A minibinder against bacterial ribosomal protein bS6

The binder covered one face of the beta sheet of bS6, a protein of the bacterial small ribosomal subunit, along with a neighboring loop and parts of nearby helices. In the starting design, a strand of this 71-residue minibinder paired with the edge of the target's sheet, and a helix lay across the face. All structures and binding effects here were computed, not measured, and may be mistaken.

Target sequence: MKTYDLLVILDLAGKEESLPEVLAIVENEVKSIGGRVLRTQKMDRKKFEYVAGPLESGFYANLTCQLPPEEIGKLRGKLELCAPVYRHLLVAAATEGEEKSRAKASQAAAAAEASL

Starting binder sequence: SELDFGDIIITNIKLELKDGRVTAPLVVRKGDKRYLVEMSMPVPSDNLEENREDLFRDLIEDIEIVLLLNN

Computed backbone of the complex, before any changes:
Amino acid sequence: MKTYDLLVILDLAGKEESLPEVLAIVENEVKSIGGRVLRTQKMDRKKFEYVAGPLESGFYANLTCQLPPEEIGKLRGKLELCAPVYRHLLVAAATEGEEKSRAKASQAAAAAEASL
Amino acid sequence: SELDFGDIIITNIKLELKDGRVTAPLVVRKGDKRYLVEMSMPVPSDNLEENREDLFRDLIEDIEIVLLLNN
């Protein structure tokens, strides 16, 4: 188990009263992969700089969670299919070694593709 | 590639576009602290390159928000 911050940017379709229902959905997705929600912080609506479609703003909320690291890909896939979740970020503290390991894995994948 | 926004440095920026979504694994440094960040959002394929700078501004602000919540 590792601690993550899951920032979600929500499309509430102009109905802020639906926020508790949408957050319950997100919390259930976290639990469905064996995670635990430690804290939920509701923030406010914020306007986007990058506007890709009809949505010009979203409601920000952060869930501090304990998640099994091996299930992160599954959680991301579930959130991408969750209609009211427009954008999400998963954030975790890292050591210098973990930072370097991610960079090395990314370079190895790029090199393997280039050799094909 | 590296983006420097005051006291926040973002590295390992690889925007991956697939099936109408962008995903990005990022490495973020703030002072002596380091973070791994995974981002995902929908994008239409025809306007991302023209608007990359706006996307990066949104990402920086999102990251700053999370980091402030943990201080």
């Amino acid at each position: 188990m590792k601690t993550y911050d899951l920032l979600v940017i929500l499309d509430l379709a102009g109905k802020e009263e639906s926020l508790p229902e949408v957050l319950a959905i997100v919390e259930n997705e976290v639990k469905s992969i064996g995670g635990r929600v430690l804290r939920t912080q509701k923030m406010d609506r914020k306007k986007f700089e990058y506007v890709a479609g009809p949505l010009e703003s979203g409601f920000y909320a952060n869930l501090t969670c304990q998640l099994p690291p091996e299930e992160i890909g599954k959680l991301r896939g579930k959130l991408e299919l969750c209609a009211p979740v427009y954008r999400h970020l998963l954030v975790a503290a890292a050591t210098e070694g973990e930072e370097k390991s991610r960079a090395k894995a990314s370079q190895a994948a790029a090199a393997a593709e280039a050799s094909l | 590639s590296e983006l420097d926004f005051g006291d926040i440095i973002i590295t390992n920026i690889k925007l991956e576009l697939k099936d109408g979504r962008v995903t990005a694994p990022l490495v973020v440094r703030k002072g002596d602290k380091r973070y791994l960040v995974e981002m995902s959002m929908p994008v239409p394929s025809d306007n991302l390159e023209e608007n990359r700078e706006d996307l990066f501004r949104d990402l920086i602000e999102d990251i700053e928000i999370v980091l402030l919540l943990n201080n």

Each mutant was compared with the parent sequence, the best design up to that point. Replaced residues always belong to the binder, and the partners they touched belong to the target.

The first mutant combined Asp54Ile, Leu55Ala and Ile65Ala in the helix. Asp54 had sat beside the like-charged Glu49, both it and Leu55 had touched Tyr50, and Ile65 had rested on Met43, Lys46 and Tyr60. The predicted verdict was destabilizing for binding. Ile54 and Ala55 kept their neighbors, but Ala65 only grazed Met43. Reduced hydrophobic packing may have outweighed the relief of charge repulsion, though no single replacement could be blamed.

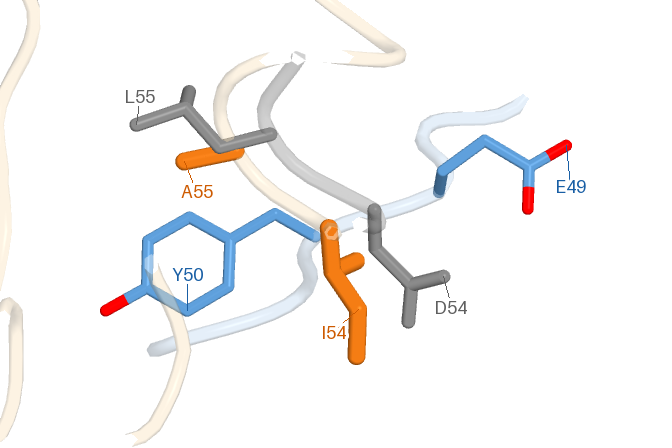
Asp54Ile and Leu55Ala beside target Glu49 and Tyr50, with old side chains gray, new ones orange and target residues blue. Each close-up shows one of several predicted models, with close polar atoms joined by dashes; the text follows the consensus of the predictions, so the two can differ.

Leu26Met and Ser40Asn changed two binder strands. Leu26 had made a backbone hydrogen bond to Arg102, while Ser40 had hydrogen-bonded to Glu80 and paired with the backbone of His88. The computed call was better, and this mutant became the parent sequence. Those bonds all survived, and Asn40 also lay against His88. The larger amide plausibly filled the site more fully while remaining a polar partner for Glu80, although Met26 may have contributed.

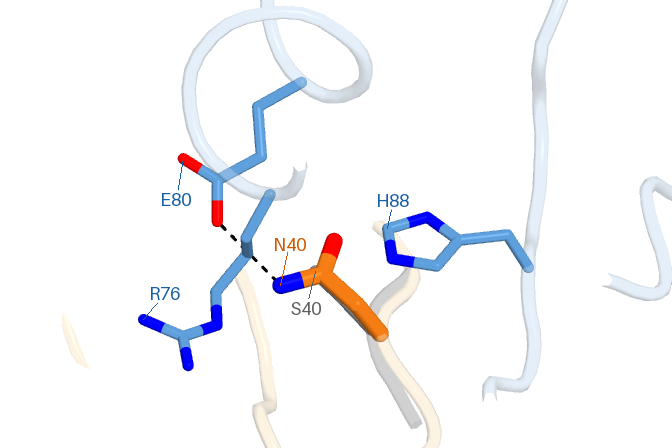
Ser40Asn with target Arg76, Glu80 and His88.

Leu36Asp, Glu38Arg and Met41Ala all fell on the pairing strand. Leu36 had touched Ala94, Glu98 and Arg102, Glu38 had formed a salt bridge with Arg76, and Met41 had nestled among Tyr50, Tyr86 and Arg87. The model said these replacements weakened the interface. Backbone pairing held and Asp36 gained a salt bridge to Arg102, but Asp36 now neighbored Glu98 and Arg38 faced Arg76. These like-charge pairs, and the loss of both tyrosine contacts at Ala41, were likely costs.

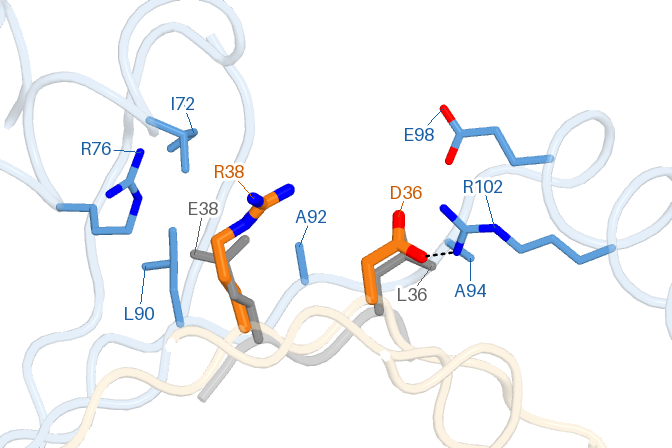
Leu36Asp and Glu38Arg near target Arg76, Glu98 and Arg102.

Glu38Trp came with Ile63Met, replacing the strand's partner for Arg76 and a helix residue that had only brushed Leu89. The pair was predicted to destabilize binding. Trp38 spread over Tyr4, Ile72, Arg76 and Leu90, and Met63 reached Leu89 and Val91. The added packing apparently did not repay the lost salt bridge and the loss of binder Met41's contact with Tyr50.

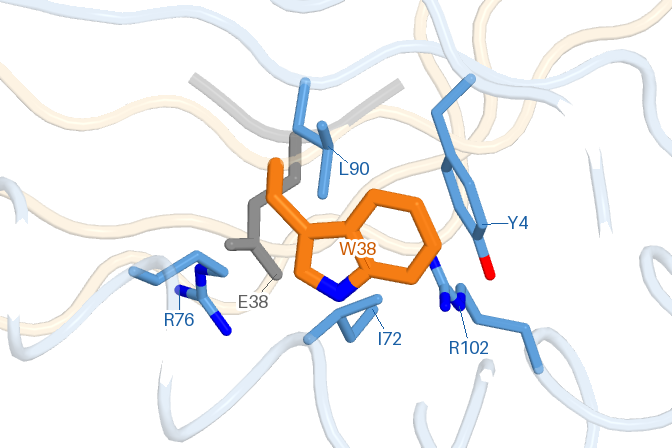
Glu38Trp among target Tyr4, Ile72, Arg76 and Leu90.

Met39Leu, Asn47Asp and Asp54Ile spanned strand, loop and helix. Met39 had touched Arg87 and Leu89, Asn47 had hydrogen-bonded to Tyr50, and Asp54 had lain against Glu49 and Tyr50. The computed call was no real difference, so the parent sequence stayed. Leu39 kept only Leu89, Asp47 preserved the hydrogen bond, and Ile54 kept both neighbors. The repulsion from Glu49 was perhaps minor, or its removal was offset by the other changes.

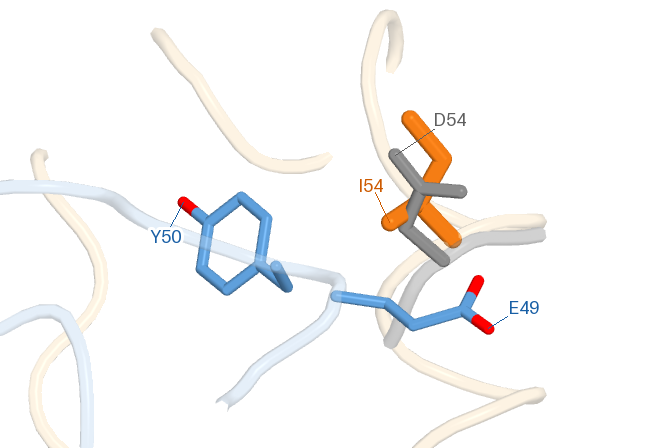
Asp54Ile beside target Glu49 and Tyr50.

Thr23Tyr, Met26Trp, Leu36Trp and Glu38Gln altered the binder's sheet. Thr23 had skimmed Arg76 and Glu80, Met26 had bonded through its backbone to Arg102, Leu36 had touched Ala94, Glu98 and Arg102, and Glu38 had paired with Arg76. The model said the interface was greatly weakened. Tyr23 gained a hydrogen bond to Glu80, but Trp26 had no lasting contact, Trp36 turned toward Tyr4 and Leu90, and Gln38 held Arg76 by a hydrogen bond alone. The bulky rings may have loosened the hold on the target helix carrying Arg102.

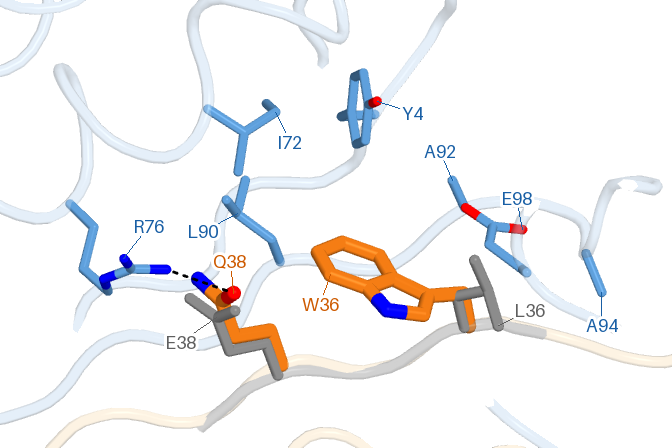
Leu36Trp and Glu38Gln with target Tyr4, Arg76, Leu90 and Ala92.

Tyr35Phe and Val37Trp in the pairing strand were combined with Asp58Glu and Leu67Glu in the helix. Tyr35 and Val37 had rested on Val91, which Leu67 just reached, and Asp58 had hydrogen-bonded to the backbone of Glu49 and Tyr50. The predicted verdict was strongly destabilizing. No reliable bound arrangement emerged, so new contacts could not be read. Crowding near Val91 and an overlong acid at position 58 were possible causes.

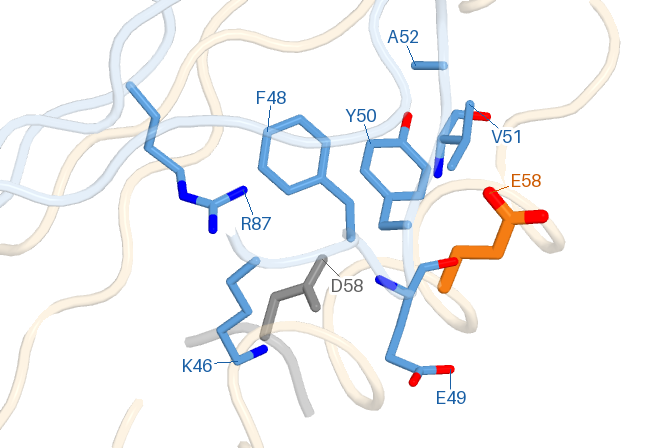
Asp58Glu laid onto the parent's pose, near target Phe48, Glu49, Tyr50 and Arg87.

The next mutant carried Glu38Met, Asn40Asp and Leu69Asp. On the strand, Glu38 had paired with Arg76 and Asn40 with Glu80, while Leu69, near the end of the helix, had covered Gln41, Met43 and Asn62. The computed call was much worse, and the binder could not be placed with confidence. On chemical grounds, removing a salt bridge, setting an acid beside Glu80 and putting a charge against Met43 could each have hurt.

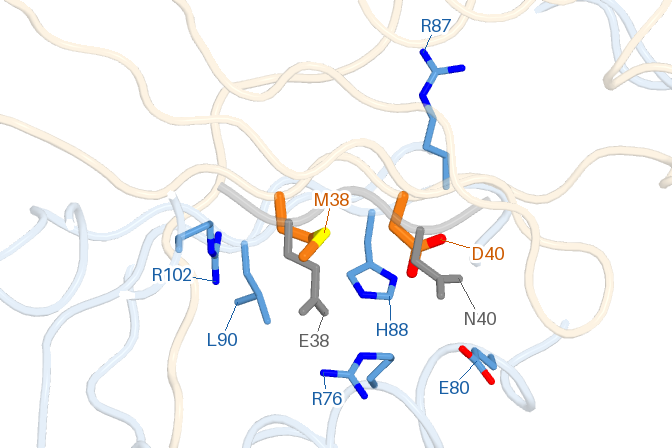
Asn40Asp and Glu38Met laid onto the parent's pose, near target Arg76, Glu80 and His88.

Ser45Phe in the loop accompanied Asn51Asp, Arg57Leu and Leu69Phe in the helix. Ser45 had grazed Ala52, Asn51 had touched Tyr50, Arg57 had touched Glu49, and Leu69 had covered its patch around Met43. The model said the set weakened the interface severely. Positions 45, 51 and 57 made no stable contact, and Phe69 kept Gln41 and Met43 but lost Asn62. A looser hold on the target loop, with more negative charge near Glu49, probably contributed.

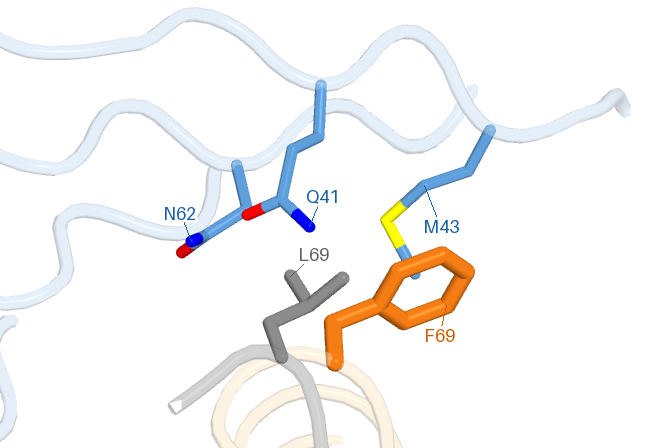
Leu69Phe with target Gln41, Met43 and Asn62.

Asn51Gln, Leu67Ile and Leu69Asn changed helix residues that had respectively touched Tyr50, skimmed Val91 and covered the Met43 patch. Binding was predicted to be strongly destabilized. The binder shifted on the target, with Ile67 settling against Val91 while Gln51 and Asn69 lost steady contact. Losing support at both ends of the helix may have allowed the shift.

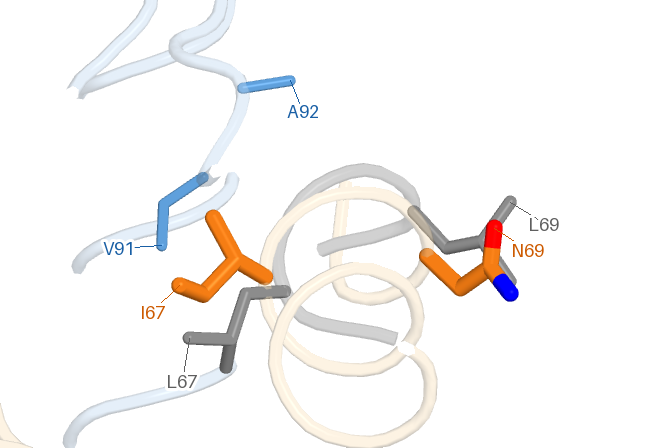
Leu69Asn and Leu67Ile with target Val91 and Ala92, the old binder laid onto the new pose.

Asn12Ala and Asn47Glu were both loop replacements. Asn12 had touched Ala103, and Asn47 had hydrogen-bonded to Tyr50. The computed call was about the same, and neither was kept. Ala12 lay against Arg102 and Ala103, while Glu47 lost the hydrogen bond and only brushed Tyr50 and Ala52. Either these peripheral contacts mattered little or the gain and loss canceled.

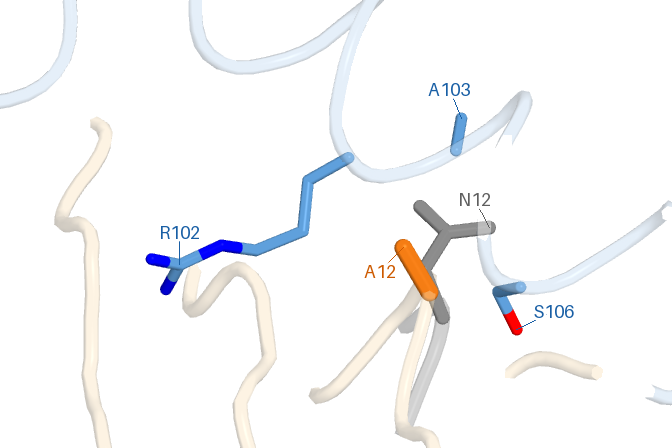
Asn12Ala near target Arg102, Ala103 and Ser106.

Met41Glu and Glu61Leu replaced the strand methionine lying among Tyr50, Tyr86 and Arg87 and a helix acid that had formed a salt bridge with Lys46. The model said the interface became far weaker. Glu41 gained a salt bridge to Arg87 but left both tyrosines, and Leu61 abandoned Lys46 for Glu49. The new ion pair seemingly could not make up for both the aromatic packing and the old ion pair.

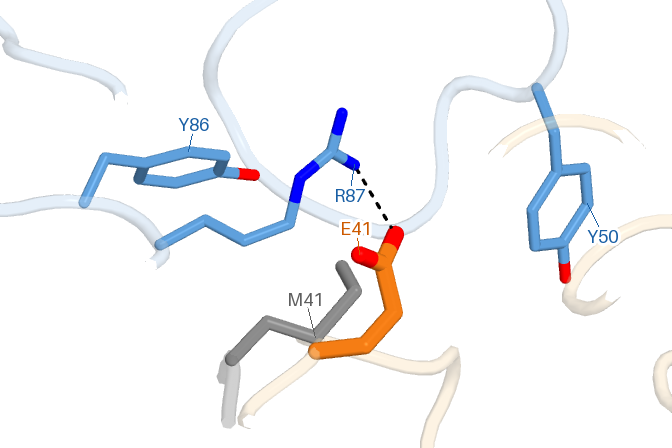
Met41Glu with target Tyr50, Tyr86 and Arg87.

Arg34Trp and Tyr35Leu on the pairing strand came with Leu55Ala and Leu67Thr on the helix. Arg34 had paired with the backbone of Ala94 and the charge of Glu99, Tyr35 had covered Val91 and Ala92, Leu55 had touched Tyr50, and Leu67 had just reached Val91. The predicted verdict was heavily destabilizing. Without a dependable pose the cause stayed uncertain, although a lost salt bridge and thinner hydrophobic packing were candidates.

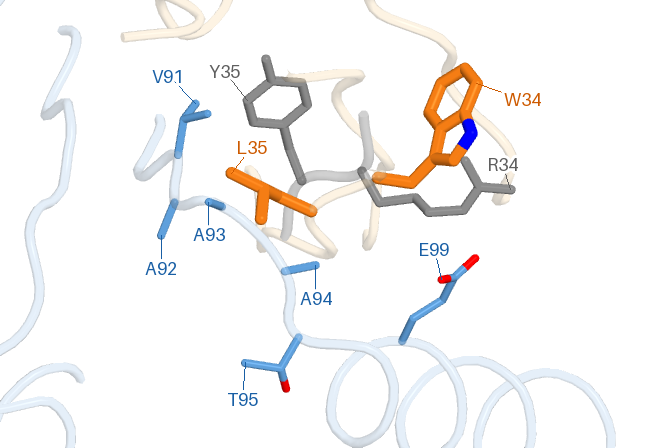
Arg34Trp and Tyr35Leu laid onto the parent's pose, near target Val91, Ala92, Ala94 and Glu99.

Glu38Asn, Met39Ser, Arg57His and Leu69Val shortened side chains on the strand and helix. Glu38 had paired with Arg76, Met39 had touched Arg87 and Leu89, Arg57 had touched Glu49, and Leu69 had covered the Met43 patch. The computed call was far worse. No trustworthy complex was obtained, possibly because several separate footholds were reduced at once.

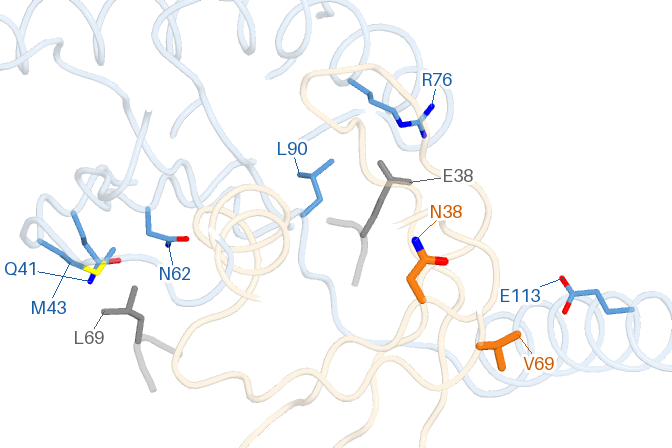
Leu69Val and Glu38Asn laid onto the parent's pose, with target Gln41, Met43, Asn62 and Arg76.

Asn12Asp, Val27Asn, Val37Ala and Ile65Ala ranged over a loop, two strands and the helix. Asn12 had touched Ala103, Val27 had lain against Glu99 and Arg102, Val37 against Val91, and Ile65 against Met43 and Tyr60. The model said the interface was strengthened, and all four entered the parent sequence. Asp12 gained a backbone hydrogen bond to Ser106, Asn27 bonded to the backbone of Glu99, and binder Arg29 formed a salt bridge with that glutamate. Both alanines gave up packing, so the polar links to the target helix were the likelier benefit, though none was tested alone.

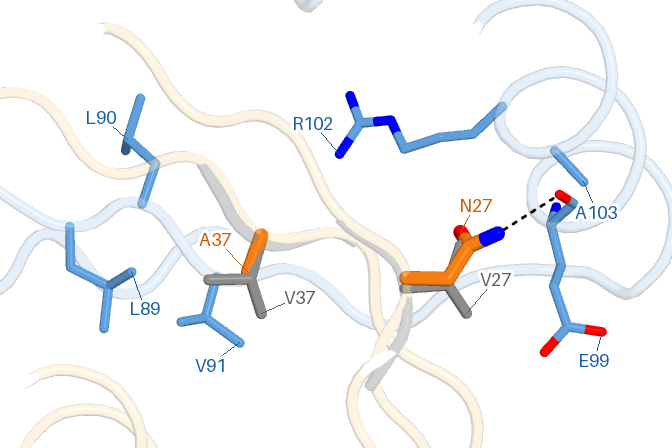
Val37Ala and Val27Asn with target Val91, Glu99 and Arg102.

Ile13Ala and Pro44Ile in the loops were joined by Leu59Thr in the helix. Pro44 had rested on Ala52, while Ile13 and Leu59 had only grazed Ser106 and Leu89, respectively. The predicted verdict was destabilizing. Ile44 paired with the backbone of Ala52 and touched Gly53 and Pro54, but binder Met41 lost Tyr50 and Tyr86, and binder Met39 lost Arg87. The rigid proline may have helped position the adjoining strand.

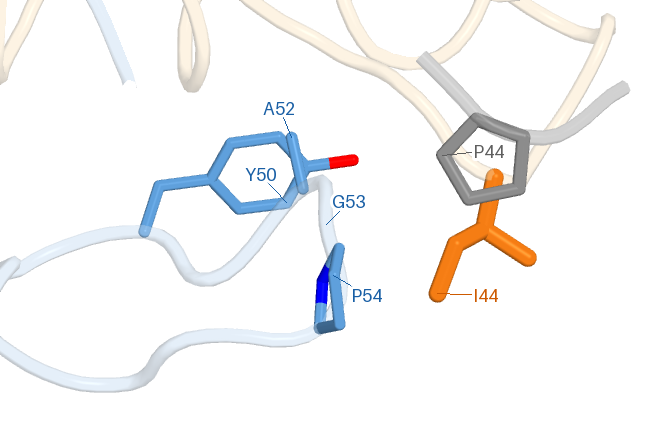
Pro44Ile beside target Tyr50, Ala52, Gly53 and Pro54.

Lys14Thr in a loop was combined with Ile63Phe and Leu69Ala in the helix. Lys14 had touched Ser106 and Ala109, Ile63 had touched Leu89, and Leu69 had covered Gln41, Met43 and Asn62. The computed call was better, making this the parent sequence. Thr14 hydrogen-bonded to Arg102, Phe63 lay on Val91, and Ala69 kept Asn62 while making backbone hydrogen bonds to Arg39 and Gln41. Binder Ala65 also settled against Leu7 and Met43. A small, helix-favoring residue at position 69 may have let the helix sit closer, although the three replacements shared the credit.

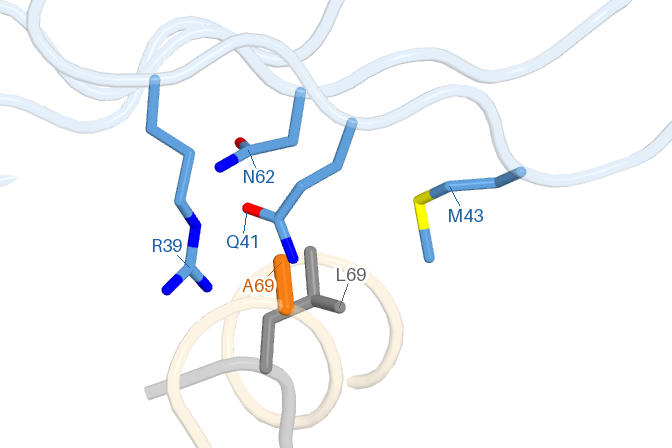
Leu69Ala with target Arg39, Gln41, Met43 and Asn62.

Pro25Asp and Asp58Gly changed a strand and the helix. Pro25 had rested on Arg102, while Asp58 had touched Phe48, bonded to the backbone of Glu49 and Tyr50, and formed a salt bridge with Arg87. The model said the pair weakened the interface. Asp25 gained a salt bridge to Arg102, but binder Asp12 and Thr14 lost their bonds to it, and Gly58 scarcely reached Arg87. Losing the aspartate's network, with a flexible glycine in the helix, probably outweighed the gain.

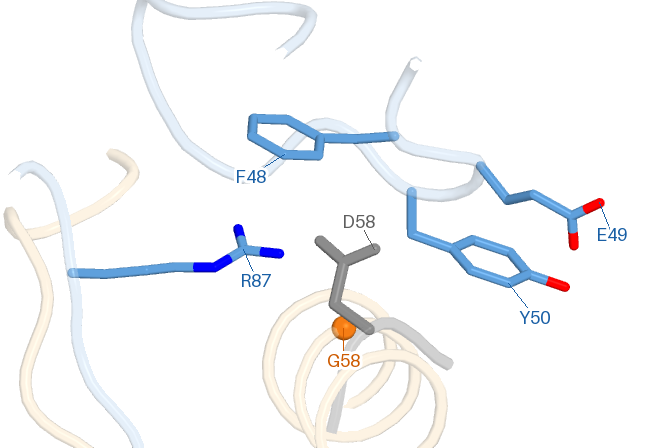
Asp58Gly with target Phe48, Glu49, Tyr50 and Arg87.

The best design overall carried Asn12Asp, Lys14Thr, Leu26Met, Val27Asn, Val37Ala, Ser40Asn, Ile63Phe, Ile65Ala and Leu69Ala. It was predicted to bind far better than the starting design, with a confidently modeled interface.

Final binder sequence: SELDFGDIIITDITLELKDGRVTAPMNVRKGDKRYLAEMNMPVPSDNLEENREDLFRDLIEDFEAVLLANN

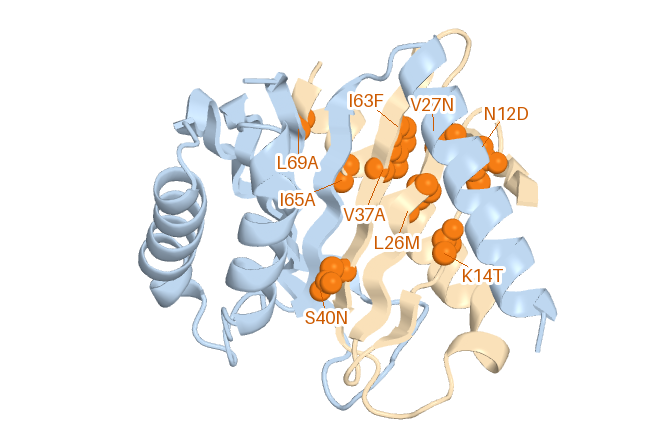
The final complex, with the target pale blue, the binder pale orange and side chains that differ from the start as orange spheres.

Because replacements always came in groups, preferences at single positions remained inferences. The predictions favored a binder strand whose positions 34, 36, 38 and 40 paired with the backbone of target Ala94, Ala92, Leu90 and His88. Along it they favored arginine at 34 for Glu99, leucine at 36, glutamate at 38 for Arg76, a neutral amide at 40 for Glu80, and methionine at 41 against Tyr50 and Tyr86, followed by proline at 44. On the binder helix they favored aspartates at 58 and 62 around target Arg87, hydrophobic residues at 63 and 66 over Val91, and alanines at 65 and 69. Short polar residues at binder positions 12, 14 and 27 suited the target helix bearing Glu99 and Arg102.

The predictions went against mutants that placed like charges beside target Arg76, Glu80 or Glu98, put tryptophan on the pairing strand, or gave binder position 69 aspartate, asparagine, valine or phenylalanine. Every mutant that replaced binder Glu38, Met41 or Asp58 was predicted to bind worse, even when it gained other contacts.